User: The target is a pyruvate/ketoisovalerate oxidoreductase catalytic domain-containing protein from Candidatus Lokiarchaeota archaeon.

Target sequence: MDQNYEVDDLISPMIPINDAHLVLGLEPLETLRNLRFISEQTVVIINTHCLFPRNVIIGSEKGKEYPSIGKIIDILDQIARRTISMDFNKLSEVEFKDSLYANTIILGVGAREYQDIFDKKLMIQFLSEFFGESDKNIEAFKLGYRLVNP

Starting binder: MPRRLSREEREEILREMRPMAIVLRPLGDEAVIQVPGRYRGRPYVVSLHYRRDEDGRWRFVGASLSPDGEPSFVYSAPPRETLAAILEALRR

The predicted pose of the binder on its target:
């Protein structure tokens, strides 16, 4: 009854016929690489904590100039339906004494925006099975889910 | 012939990859969640494919892991295993 195919020679660029609905920018520079998919239909959640190597700036090892975080946010504000920006690493540190939970907070924010794919109860159940029922990632997800008012 | 990642290679990359973004792209009756990330400095993209069923709910169809940032399709991973791989990558 269940037929699963492994079709390894299917080349999927799915033709991008629609704009992205949600972008979780765990790293700010990666969000720039996805700008072509961002439009007035897109909700962007972007972590303003930059993980650049310390010597990745303008110059030698820094063969390119990267926009500042502020400039990235300004661009997103001009084109996205909604941009939610925050230093999620700092929030994680404040709430949980460790920046380790930042990405899970971001996932919680994303789940609030698109519950059809990221069902809250299923995600919490899955996190509990995966990390353990008392793991801080569960509370980090819940924090993200409730972080931004409707 | 294009090089196919072995099951063991896919599992290692999914376990150890550092995710850089999560991108949701609807394509009509389909949706793709793309998770670009890095493993040992090289780019990879995890793609999760969903199809809208008759009730309007999104149903997981399959997942792929593509080296060098080029996506490909693999239609066999159950949703729990695929979601576990994303969550594991988020821990890194």
């Amino acid at each position: 009854m269940d037929q699963n195919y492994e079709v390894d020679d299917l080349i999927s660029p799915m033709i991008p016929i629609n704009d992205a609905h949600l972008v979780l920018g765990l790293e700010p520079l990666e969000t720039l690489r996805n700008l072509r998919f961002i439009s007035e239909q897109t909700v962007v959640i972007i972590n303003t904590h930059c993980l650049f190597p310390r010597n990745v700036i303008i110059g030698s090892e820094k063969g390119k100039e990267y926009p500042s975080i502020g400039k990235i946010i300004d661009i997103l504000d001009q084109i996205a339906r909604r941009t939610i920006s925050m230093d999620f690493n700092k929030l994680s540190e404040v709430e949980f004494k460790d920046s380790l939970y930042a990405n899970t907070i971001i996932l919680g924010v994303g789940a609030r925006e698109y519950q059809d794919i990221f069902d809250k109860k299923l995600m919490i159940q899955f996190l509990s099975e995966f990390f353990g029922e008392s793991d801080k990632n569960i509370e980090a997800f819940k924090l993200g889910y409730r972080l931004v008012n409707p | 012939m294009p090089r196919r990642l072995s099951r063991e290679e896919r599992e290692e990359i999914l376990r150890e990859m550092r995710p850089m973004a999560i991108v949701l792209r609807p394509l009509g009756d389909e949706a793709v969640i793309q998770v670009p990330g890095r493993y040992r400095g090289r780019p990879y993209v995890v793609s999760l494919h969903y199809r809208r069923d008759e009730d309007g709910r999104w149903r997981f169809v399959g997942a792929s892991l593509s080296p060098d940032g080029e996506p490909s399709f693999v239609y066999s991973a159950p949703p729990r295993e695929t979601l576990a791989a994303i969550l594991e990558a988020l821990r890194r």

All structures and binding outcomes here are computed, not measured.

Any predicted binding penalty from L24I? The binder's strand residue L24 forms backbone hydrogen bonds with target H21 and L22 and packs against L22, Y114 and I117.

Reply: None, and no bonus either. The variant's pose is uncertain, so its contacts offer no explanation.

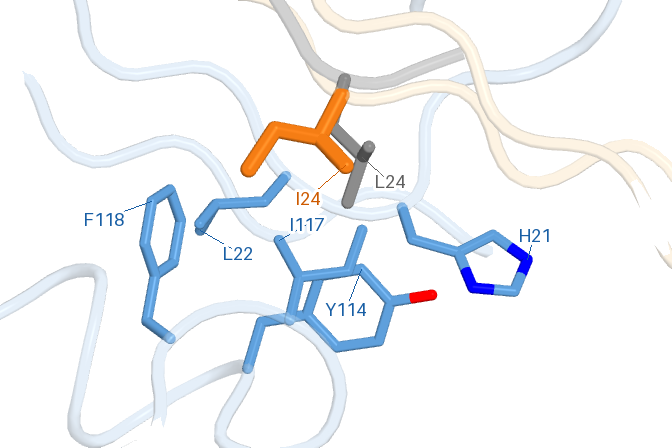
L24I near target H21, L22, Y114 and I117, with the old side chain gray, the new one orange and target residues blue. Here and below, any dashes link polar atoms that lie close in one sampled model; the text follows the consensus of the predictions, so the two can differ.

User: True or false: R18K with R91Y is predicted to favor binding. Strand residue R18 grazes target E27, and helix residue R91 rests on target F131.

Reply: False; binding looks unaffected. K18 forms a salt bridge with E27, and Y91 contacts target L100, T104, F131 and N137, yet these additions bring no net gain.

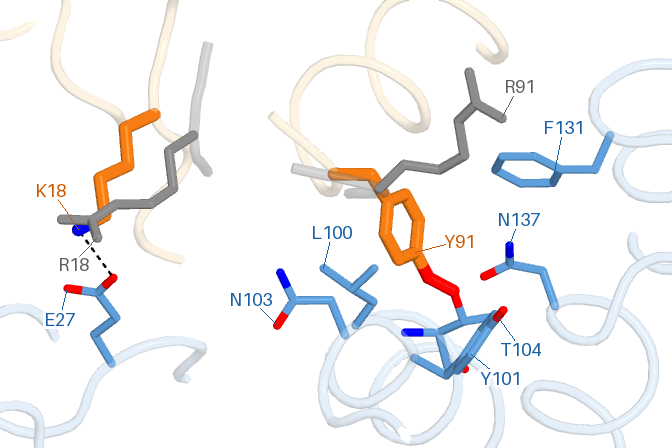
R91Y and R18K with target E27, L100, T104, F131 and N137.

User: Would the binder be expected to bind better or worse after R4K, R18E and E88K? Loop residue R4 brushes target D8, R18 brushes E27, and helix residue E88 lies against F130.

Reply: Neither, it should be similar. The pose shifts and none of the new residues holds a contact, suggesting the old ones contribute little here.

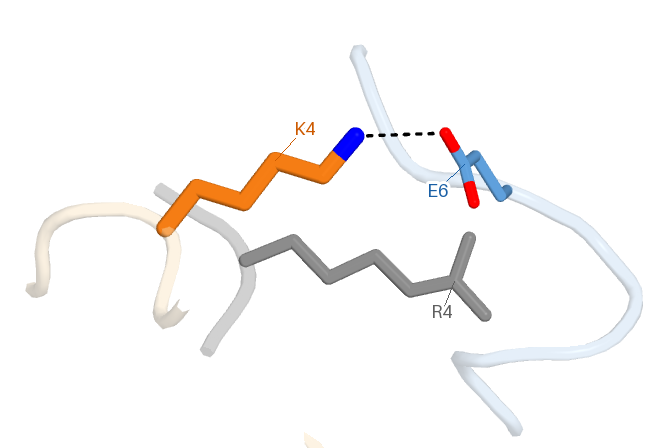
R4K near target E6, with the old binder overlaid on the new pose.

User: Does V32I carry a predicted penalty? This strand position has no stable target contact.

Reply: No, nor a bonus. I32 reaches target M14, apparently too small an addition to matter.

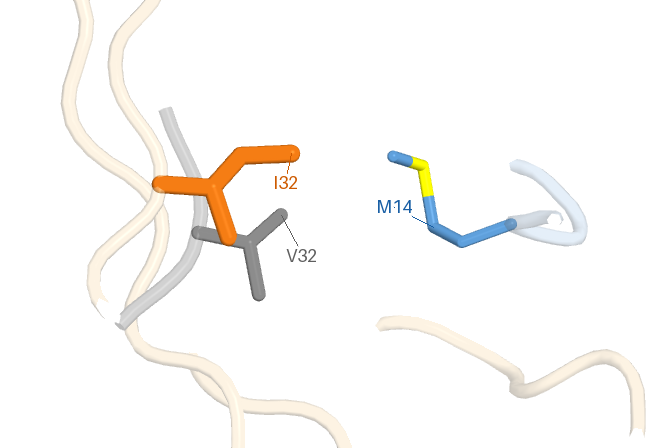
V32I beside target M14.

User: True or false: V32A, Y75L and E88D together should favor binding. V32 has no lasting contact, loop residue Y75 touches target Y5, and E88 touches F130.

Reply: False; predicted binding is about the same. The placement is too uncertain to interpret.

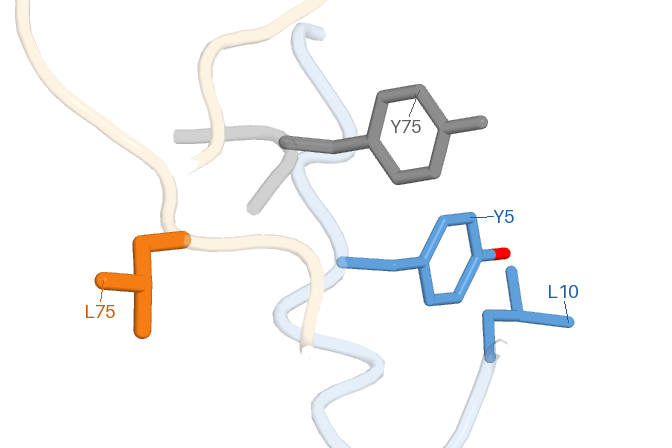
Y75L near target Y5 and L10, with the variant overlaid on the earlier pose.

User: Is modelled binding better or worse after L90V? Helix residue L90 sits against target N103.

Reply: Neither. No reliable pose emerges to show what the shorter valine does.

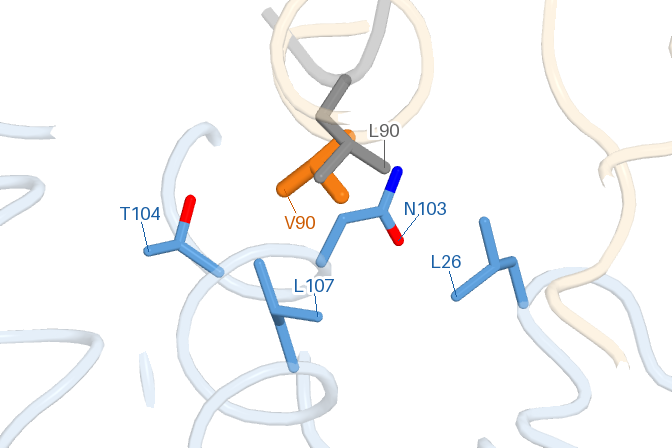
L90V with target L26, N103, T104 and L107.

User: Any predicted penalty from P71L with R91E? Loop residue P71 grazes target S12, and R91 rests on F131.

Reply: Yes, a penalty, so the starting binder remains the best design so far. Losing proline's rigidity or reversing the charge could be responsible, but the mutations come together and the pose is unreliable.

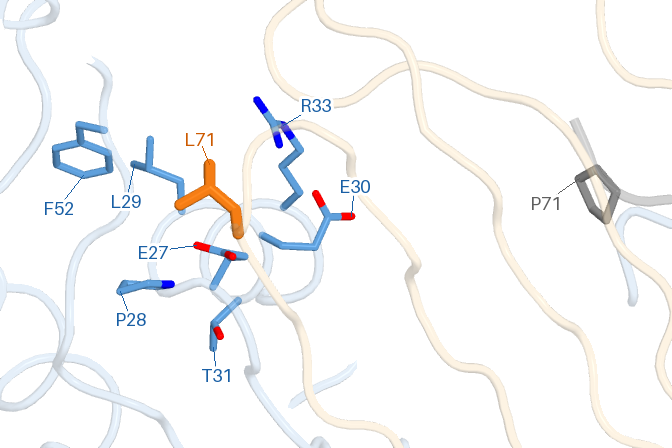
P71L near target E27, E30, R33 and F52, with the variant overlaid on the earlier pose.

User: True or false: W58L is expected to favor binding. Strand residue W58 covers target D116 and I117.

Reply: False; it should make little difference. L58 keeps only I117, so the large ring seems dispensable.

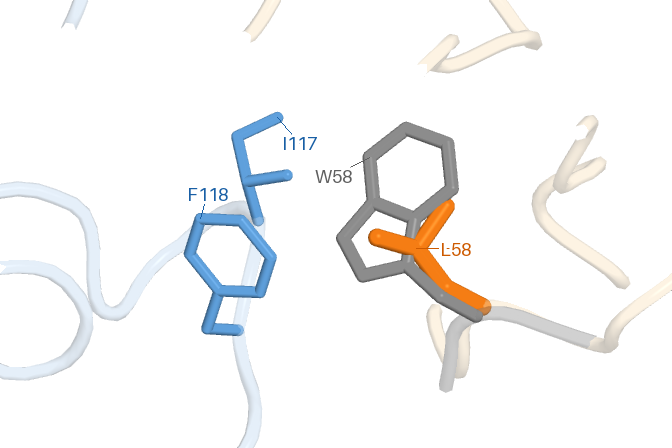
W58L near target I117 and F118, with the old binder overlaid on the new pose.

User: Should binding be better or worse after P26I and V74T? Strand residue P26 touches target A20 and H21, while loop residue V74 has no consistent contact.

Reply: Far better, by prediction, making this the best design so far. The pose shifts, and I26 makes backbone hydrogen bonds to target N18 and H21 while packing against H21, Y114 and I117. T74 only skims target D9. Isoleucine supplies the backbone NH that proline lacks, plus a larger hydrophobic side chain, so it plausibly drives the gain, though neither mutation appears alone.

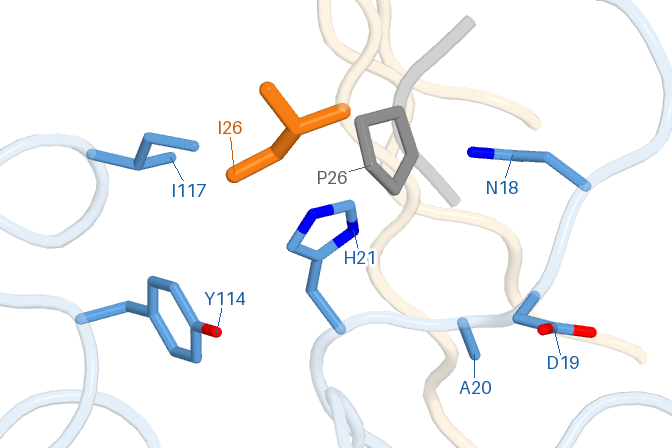
P26I with target N18, H21, Y114 and I117.

User: Any predicted penalty from adding Y50F? Strand residue Y50 leans on target I117.

Reply: None, and no bonus. F50 loses that contact, which is probably peripheral. Y50 stays.

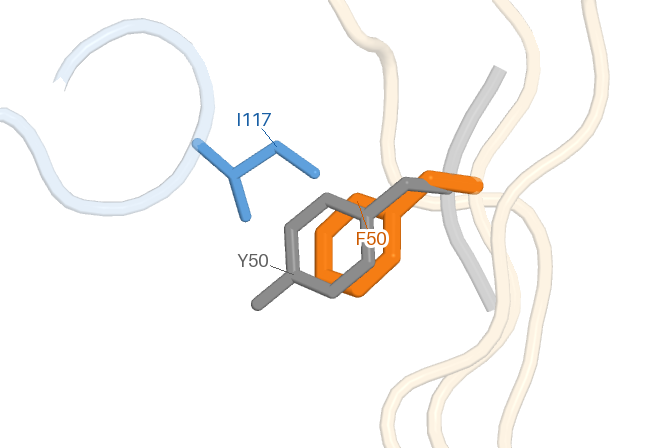
Y50F beside target I117.

User: True or false: relative to the best design so far, A21L should favor binding. Strand residue A21 touches target E30.

Reply: True, the prediction improves, and L21 is carried forward. It reaches target T31, N34 and F37, probably filling space alanine leaves empty. Elsewhere, binder V23 gains target F37 and binder R10 forms a salt bridge with target D9, although a few strand contacts drop out.

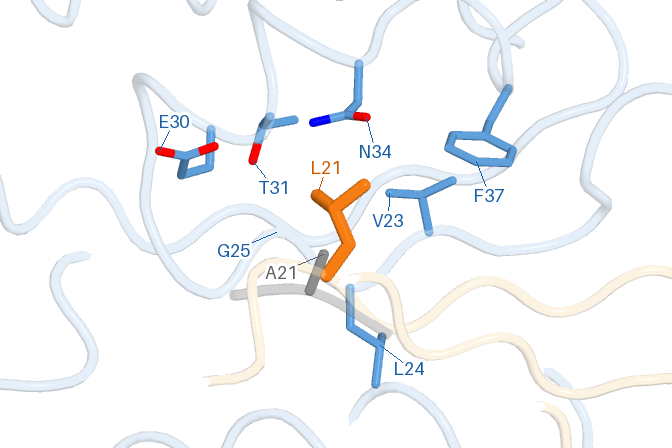
A21L with target E30, T31, N34 and F37.

User: Is predicted binding better or worse after S47A, L87Y and R91I? Strand residue S47 grazes target I15, helix residue L87 nestles against F126, L127 and F130, and R91 touches F131.

Reply: Much worse, apparently. The pose shifts, A47 has no stable contact, and I91 keeps F131. Y87 touches target M123 and F126 but loses L127 and F130. A bulky, polar-tipped tyrosine may suit this hydrophobic patch poorly, though the other mutations could contribute.

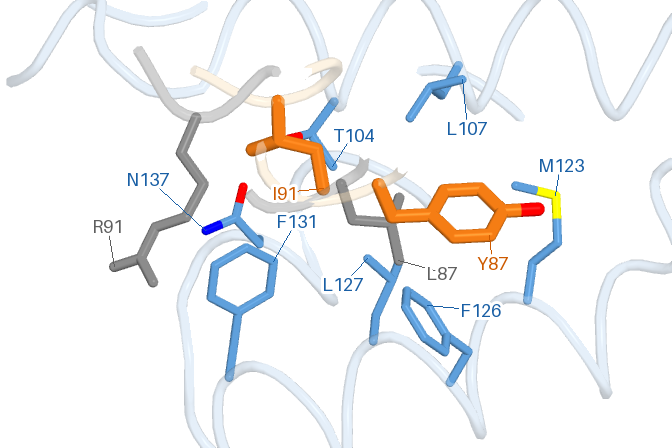
L87Y and R91I with target M123, F126, L127 and F131.

User: Any computed penalty from L27D with E88R? Strand residue L27 packs against target P16, and E88 against F130.

Reply: Yes, a large one. D27 loses P16, R88 hardly reaches F130, and the binder's R10 salt bridge and R25 hydrogen bond to the target disappear. Since earlier variants tolerate lysine or aspartate at 88, suspicion falls on D27, a charged residue poorly suited to a strand, but nothing isolates it.

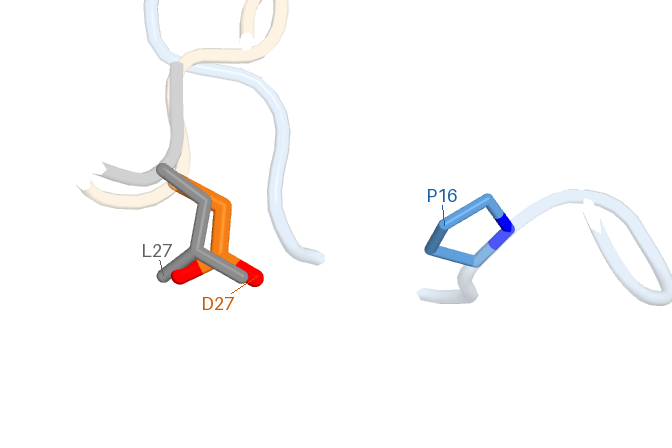
L27D beside target P16.

User: True or false: R25H, P36F and A77L are predicted to favor binding. Strand residue R25 hydrogen-bonds to target N18's backbone and touches A20 and F37. P36, on the second strand, also touches F37, while loop residue A77 has no stable contact.

Reply: True, and this becomes the best design so far. H25 gives up the hydrogen bond but packs against target I17, A20 and F37. F36 keeps F37, and L77 makes no stable contact. Binder M20 regains backbone pairing with target E27, while binder L27 loses P16. Rings may suit the surface around F37, and removing proline may steady the strand, but the credit cannot be divided.

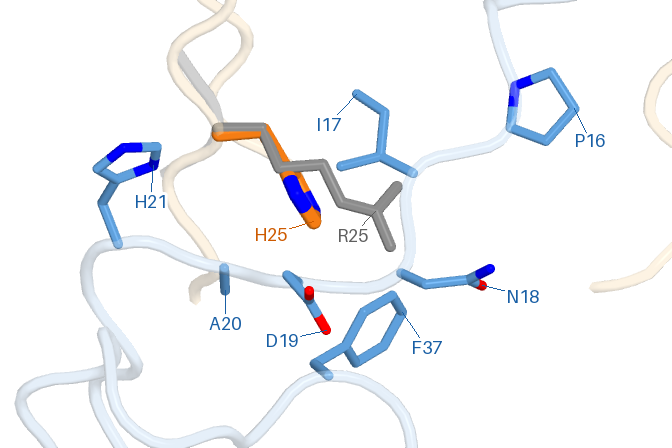
R25H with target I17, N18, A20 and F37.

User: Would you expect better or worse binding after R18I, L24A and L90Y? R18 now forms a salt bridge with target E27. Binder L24 pairs with the target's backbone and packs against L22, Y114 and I117, and L90 packs against and hydrogen-bonds to N103.

Reply: Far worse, in the prediction. A24 keeps the backbone bonds but loses all that packing. I18 trades the salt bridge for target F52, Y90 moves to target L26 and L107, and binder R80 loses target F126 and E129. Alanine probably leaves a hydrophobic gap, though the other mutations may share the blame.

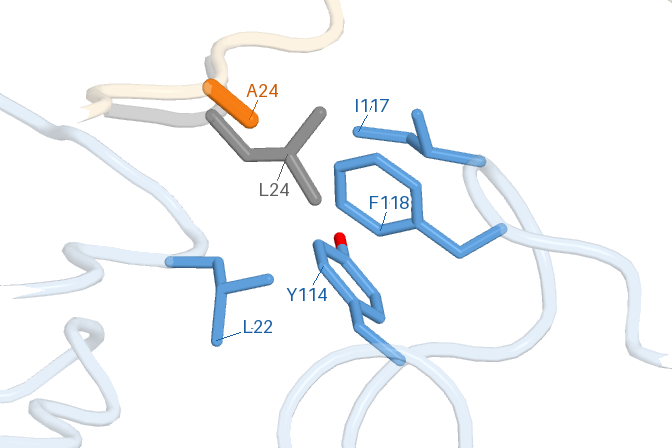
L24A with target L22, Y114, I117 and F118.

User: Which design is best overall, and what does this target want?

Reply: The best carries A21L, R25H, P26I, P36F, V74T and A77L. It is predicted to bind far better than the start, with a confidently modelled interface.

Final binder: MPRRLSREEREEILREMRPMLIVLHILGDEAVIQVFGRYRGRPYVVSLHYRRDEDGRWRFVGASLSPDGEPSFTYSLPPRETLAAILEALRR

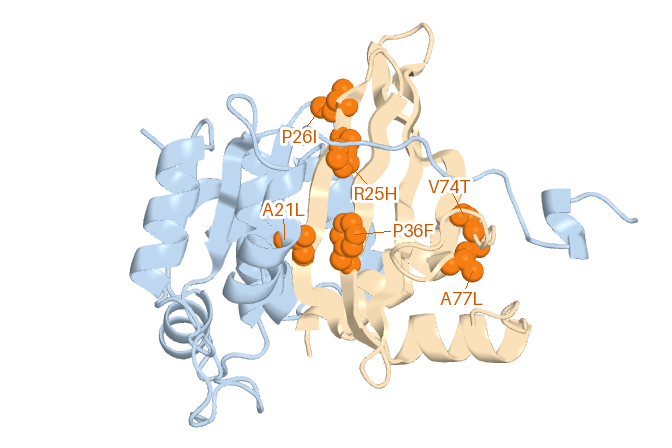
The final complex, with the target pale blue, the binder pale orange and mutated side chains as orange spheres.

The predictions favor a binder strand, positions 20 to 26, that pairs through its backbone with target residues between H21 and E27. They favor leucine over alanine at 21, facing target T31 and N34, and sizeable hydrophobic side chains at 24 and 26, facing Y114 and I117. Binder V23, H25 and F36 surround target F37, and helix residues L83, A84 and L87 cover the patch formed by target F126, L127, F130 and F131. Extra contacts from binder positions 18, 32 and 91 bring no evident gain.

The predictions argue against proline at 26, alanine at 24, aspartate at 27 and tyrosine at 87, although each of those lessons comes from a variant with several mutations.